User: The target is a DUF960 family protein from Turicibacter sanguinis.

Target sequence: MKRYLTSGVNEKVPIQIQLFCWNEYDKCNQNQESDYLHIFRIEAIQEVVGYKLNIIHEQEQPLYSCSHQINWNSLIDVDKIYIIKQDDYEIMLLAEEY

Starting minibinder: QRFQEIIEAFILYGYPEWALSFEDLKTGAEFLVKYDKKKKIFIVTDVNDNNKKYILKSADEAVDFLLKRVDEGNFELVIEVEQ

Co-folded model of the target and the binder:
């Protein structure tokens, strides 16, 4: 299985967030049936020094939602990422590219 | 540095069945990078040289290997997942 990303993801999504989302996608698929569309919502949480990101992984069928926090120290200009499962590949894209 | 960020993220979030494919878009040179978390080693495969394998013992070695062989400004990254 090959996993691709769009130019938008390459430009706007740090690699750490990309691999984190692929990791969560794989965990979800190990524990339940996979939907063709996975949604990752990204929220910044202000801290005294820097901030954290809250990343909410969702799919509709079967219904799944899980939140994780990671430490982060830069601005991120992305609030929603998709992973789409196809027959022969999987692709990560920005919600605006859907 | 792009390769350093990728290798460090791969250590944190990668699975044993993942391989990172780095392909130089000008030369077509392709390297598959796997990480063994138990041994803390990288196994790099030179796809275009009969899948010759290199054992690299640190992130710095893996990054140096890639910088010498792949243009950091003109490459494609693909995740390959074994079944």

Advisor: Every structure and effect described here comes from computational prediction rather than measurement.

User: Which way does binding move with the binder replacements glutamate 5 to tryptophan and leucine 77 to methionine?

Advisor: Sharply downward, by prediction. Glu5, in the first helix, only grazes target Ile15 and Gln16, and Leu77, in the fifth strand, grazes target Leu5 and Ile15. The mutant has no reliable placement. Tryptophan may crowd the helix contact, but either replacement could be responsible.

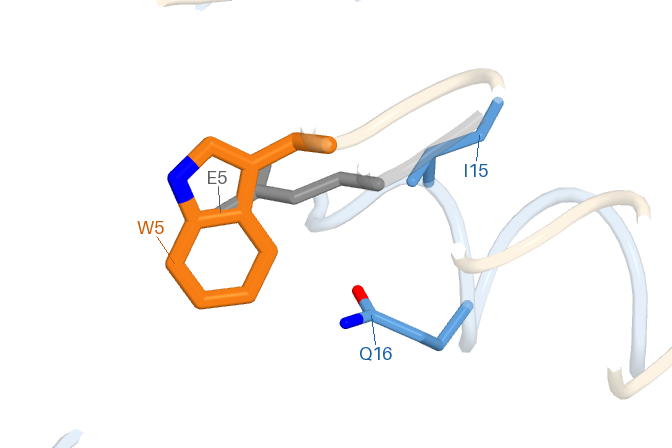
Glutamate 5 to tryptophan beside target Ile15 and Gln16, with the old side chain gray, the new one orange and target residues blue. The close-ups each come from a single predicted structure, whose polar contacts are dashed; the description keeps to bonds found in a majority of the models.

User: Does binding rise with phenylalanine 10 to leucine?

Advisor: No, it is predicted to fall. Both side chains just brush target Leu19. Binder Tyr15 gains contact with target Gln30, but binder Ala9 loses target Ile15 and binder Val78 loses target Tyr4. The larger ring may help position the surrounding interface.

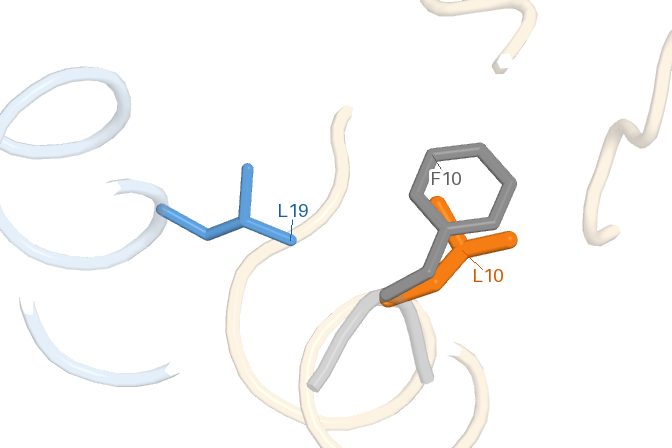
Phenylalanine 10 to leucine, with target Leu19.

User: Before I order valine 81 to isoleucine, does it hurt binding?

Advisor: Yes, predicted binding suffers badly. Val81 makes a backbone hydrogen bond with target Met1 and rests against target Arg3. With isoleucine, no dependable complex emerges, suggesting little room for an extra carbon where the strands pair.

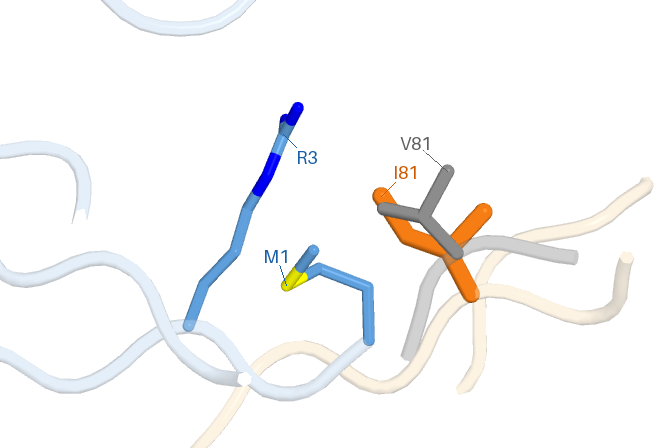
Valine 81 to isoleucine, with target Met1 and Arg3.

User: Is tyrosine 13 to methionine an improvement over the best design so far?

Advisor: No, it is predicted to be on par. Methionine keeps tyrosine's contacts with target Gln16, Leu19 and Phe20, so a long, flexible, nonpolar chain can apparently substitute for the ring. The hydrogen bond to target Asn23 disappears, as does some nearby packing, while binder Tyr15 forms its own bond to Asn23. Tyr13 stays.

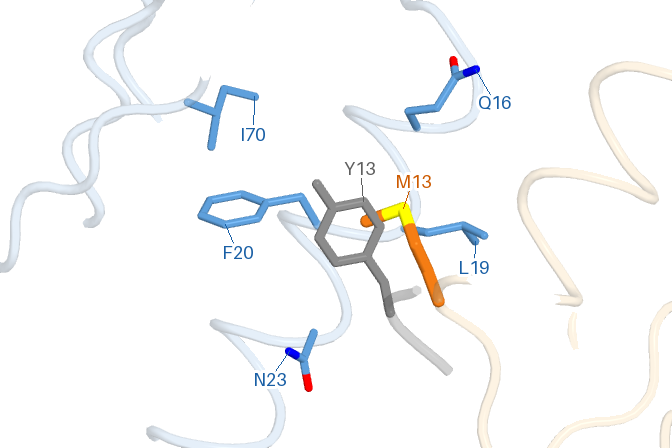
Tyrosine 13 to methionine, with target Gln16, Leu19, Phe20 and Asn23.

User: Do isoleucine 6 to leucine and isoleucine 79 to leucine together weaken or strengthen the association?

Advisor: They greatly weaken the modelled association. Ile6 sits against target Ile15, while Ile79 pairs its backbone with target Arg3 and contacts Arg3 and Trp22. The mutant's position is uncertain. Isoleucine's branching near the backbone suits strands, which may matter at 79, though neither replacement is isolated.

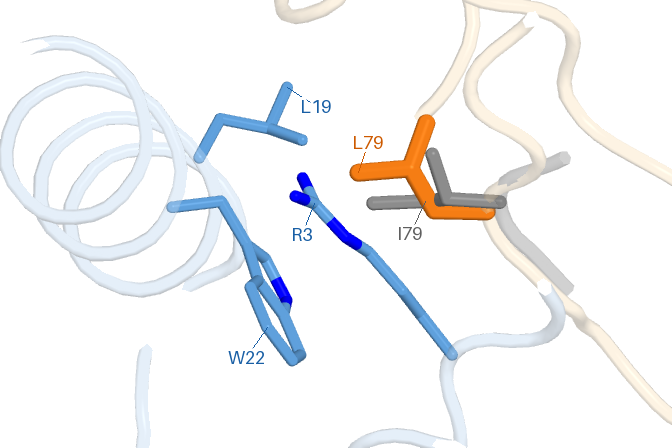
Isoleucine 79 to leucine, with target Arg3, Leu19 and Trp22.

User: In which direction does tyrosine 13 to histidine take binding?

Advisor: Steeply downward in the prediction. Histidine keeps target Gln16 and Leu19 but loses Phe20 and the bond to Asn23. Binder Tyr15 again bonds to Asn23, while binder Ile6 and Ala9 shed contacts. Since methionine reaches Phe20 and is tolerated, histidine may be too short and polar for this patch.

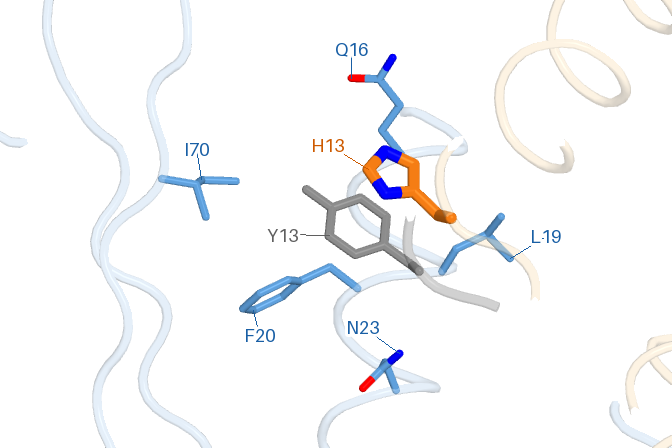
Tyrosine 13 to histidine, with target Gln16, Leu19, Phe20 and Asn23.

User: Does binding go up after valine 78 to leucine?

Advisor: No, computed binding drops a long way. Val78 lies against target Lys2 and Tyr4, and the leucine mutant finds no convincing fit. Leucine is larger and less inclined to form strands, so it may disturb the adjacent backbone pairing.

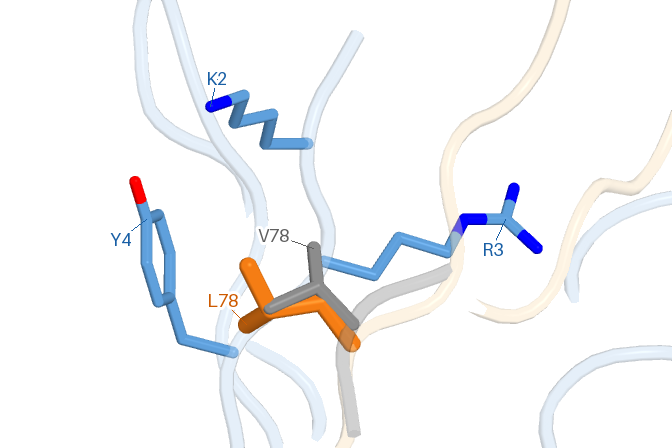
Valine 78 to leucine, with target Lys2, Arg3 and Tyr4.

User: Would ordering isoleucine 7 to methionine cost me any binding?

Advisor: No, it is predicted to help, and this mutant becomes the best design so far. Neither residue touches the target consistently, so contacts do not explain the gain. Methionine may simply suit the first helix better.

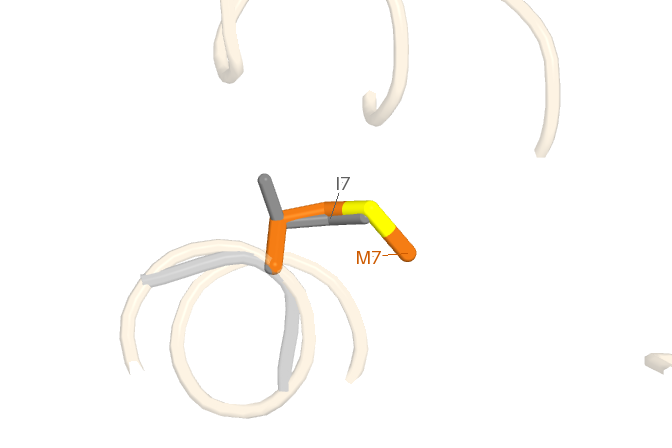
Isoleucine 7 to methionine, with no target residue close enough to draw.

User: Do alanine 9 to threonine and tyrosine 13 to proline improve on that design?

Advisor: No, they are a large predicted step backward. Ala9 nestles among target Ile15, Gln16 and Leu19, and Tyr13 covers the neighbouring patch. The mutant cannot be placed with confidence. Threonine could crowd that snug site, and proline could distort the helix while removing the ring.

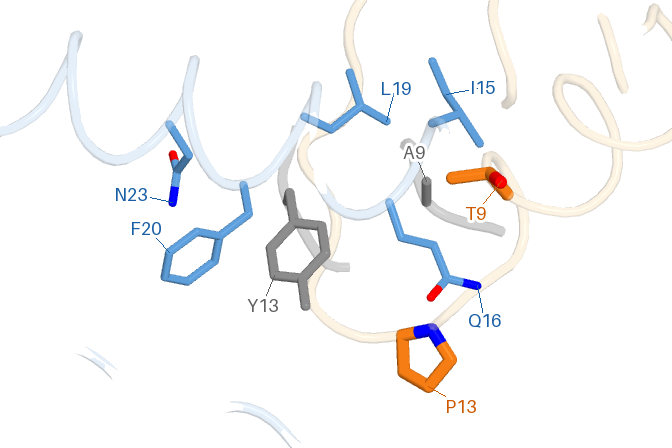
Alanine 9 to threonine and tyrosine 13 to proline, with target Ile15, Gln16, Leu19, Phe20 and Asn23.

User: Does phenylalanine 10 to alanine strengthen or weaken the association?

Advisor: It weakens the predicted association severely, leaving no trustworthy arrangement. Phe10 has only slight contact with target Leu19, yet leucine does worse here and alanine far worse. Its bulk probably supports the binder's own packing.

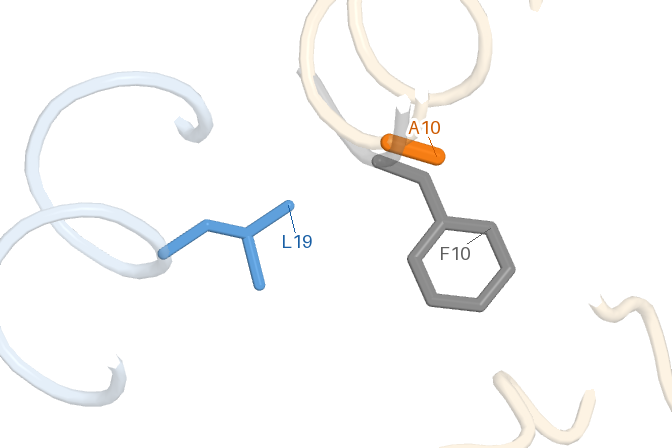
Phenylalanine 10 to alanine, with target Leu19.

User: Where does binding go with glutamate 80 to serine and valine 81 to threonine?

Advisor: Far downward, as modelled, with no well-defined complex. Glu80 originally lies against target Lys2, and Val81 against target Arg3. Serine removes a negative charge beside the lysine, and threonine makes a nonpolar contact polar. Either could matter.

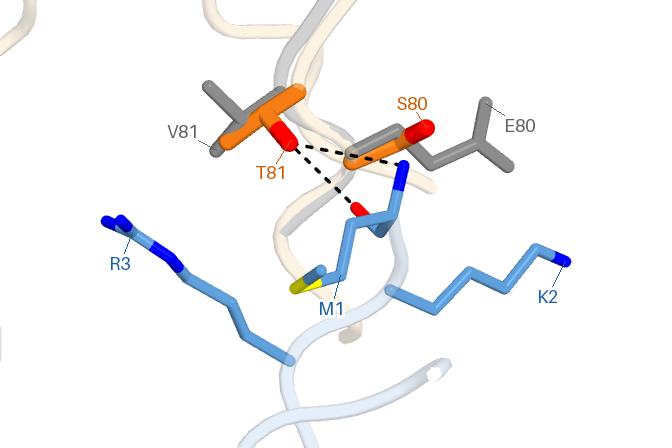
Glutamate 80 to serine and valine 81 to threonine, with target Met1, Lys2 and Arg3.

User: Does binding rise with phenylalanine 10 to alanine plus valine 78 to alanine?

Advisor: No, it is expected to fall steeply, and the placement is again unreliable. Ala78 offers less surface to target Lys2 and Tyr4, but Ala10 alone already causes a large loss, so this says little about position 78.

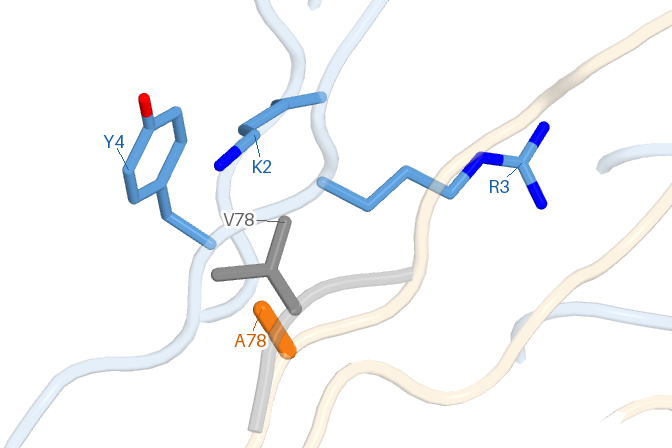
Valine 78 to alanine, with target Lys2, Arg3 and Tyr4.

User: Before glutamine 1 to arginine and glutamine 4 to leucine go on the order sheet, do they hurt binding?

Advisor: No, predicted binding improves, and both join Met7 in the best design so far. Position 1 precedes the first helix and position 4 lies within it. Neither holds a lasting target contact before or after, so the gain is unexplained and belongs to the pair.

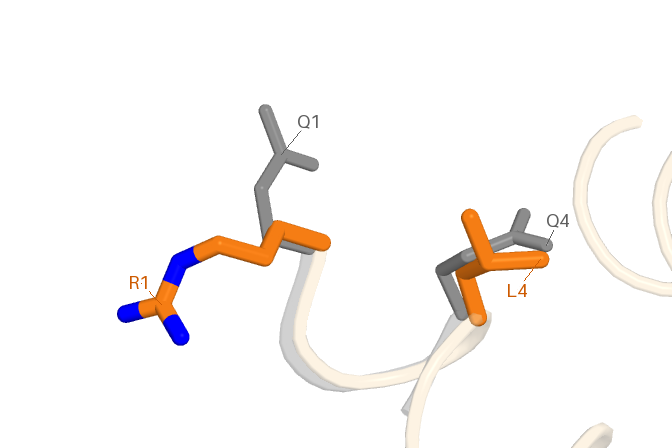
Glutamine 1 to arginine and glutamine 4 to leucine, with no target residue near enough to show.

User: Is the mutant with glutamate 5 to phenylalanine and tyrosine 13 to leucine an improvement?

Advisor: No, it is a major step back in the predictions, without a credible bound position. Phenylalanine adds bulk near target Ile15 and Gln16, while leucine may fall short of target Phe20, which tyrosine reaches. Both mutants with an aromatic residue at 5 fare poorly, but each carries another replacement.

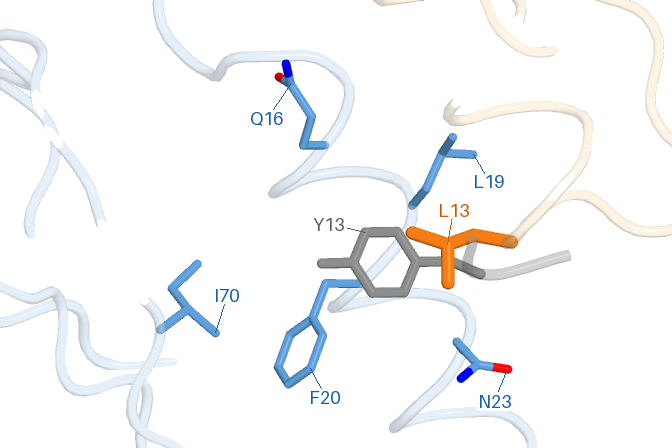
Tyrosine 13 to leucine, with target Gln16, Leu19, Phe20 and Asn23.

User: Do tyrosine 15 to arginine and leucine 67 to glutamate weaken or strengthen the association?

Advisor: They strengthen the predicted association, and both enter the best design so far. In its loop, Tyr15 leans on target Asn23 and Asp26. Arginine keeps those contacts, adds hydrogen bonds to target Asn23 and Gln30, and forms a salt bridge with Asp26, although binder Glu17 now sits near that like-charged aspartate. Position 67, in the second helix, has no regular target contact either way. Arginine is the likelier contributor, but it is not tested alone.

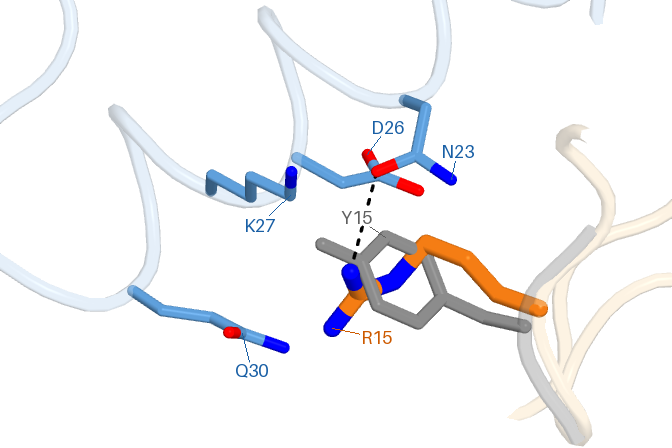
Tyrosine 15 to arginine, with target Asn23, Asp26, Lys27 and Gln30.

User: Which way does binding shift with isoleucine 6 to methionine and arginine 15 to histidine?

Advisor: Downward, by prediction. Met6 still meets target Ile15, but the shorter, mostly neutral His15 only skims target Asn23, losing the salt bridge and hydrogen bonds. Binder Glu5 gains target Ile15, binder Ala9 loses target Leu19, and Glu17 is no longer close to target Asp26. Losing arginine's polar contacts plausibly explains the decline, though Met6 may contribute.

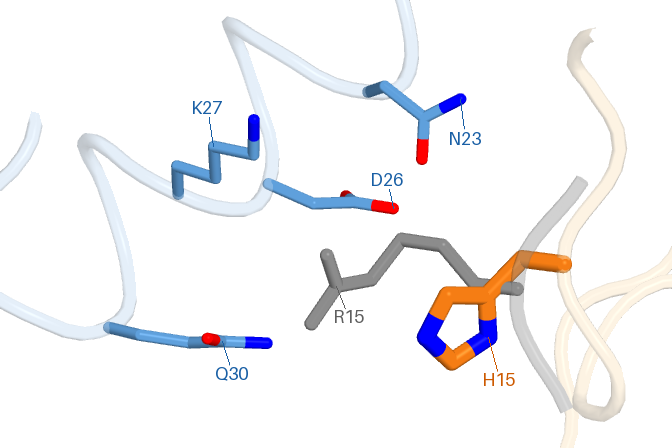
Arginine 15 to histidine, with target Asn23, Asp26, Lys27 and Gln30.

User: Which design is best overall, and what does this target want?

Advisor: The best carries Arg1, Leu4, Met7, Arg15 and Glu67. Its modelled interface is confident, and its predicted binding is far better than the start's.

Final sequence: RRFLEIMEAFILYGRPEWALSFEDLKTGAEFLVKYDKKKKIFIVTDVNDNNKKYILKSADEAVDFLEKRVDEGNFELVIEVEQ

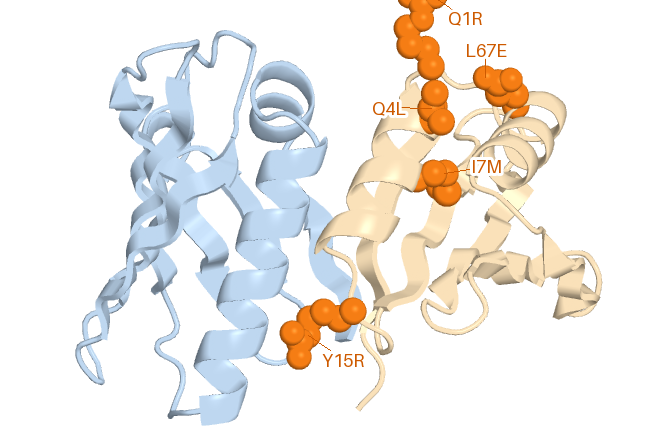
The final complex, with the target pale blue, the binder pale orange and side chains differing from the start as orange spheres.

Along the target's first strand, the predictions favor keeping binder Val78, Ile79, Glu80 and Val81. These provide backbone pairing with target Met1 and Arg3, compact branched side chains, and, in the final design, a salt bridge to target Lys2. Even leucine at 78 or isoleucine at 81 is strongly disfavored.

Against the target's helical face around Ile15, Leu19 and Phe20, they favor nonpolar binder Ile6, small Ala9, bulky Phe10, and tyrosine or methionine at 13. Long, positive Arg15 suits target Asn23, Asp26 and Gln30. Binder Arg2 and Trp18, never varied, hydrogen-bond to target Asn10 and Asp26 respectively.

The predictions argue against shrinking Phe10, placing histidine at 13 and, less certainly, using histidine at 15 or aromatic residues at 5. They also favor exploring positions outside the interface, such as 7, while leaving the paired strand intact.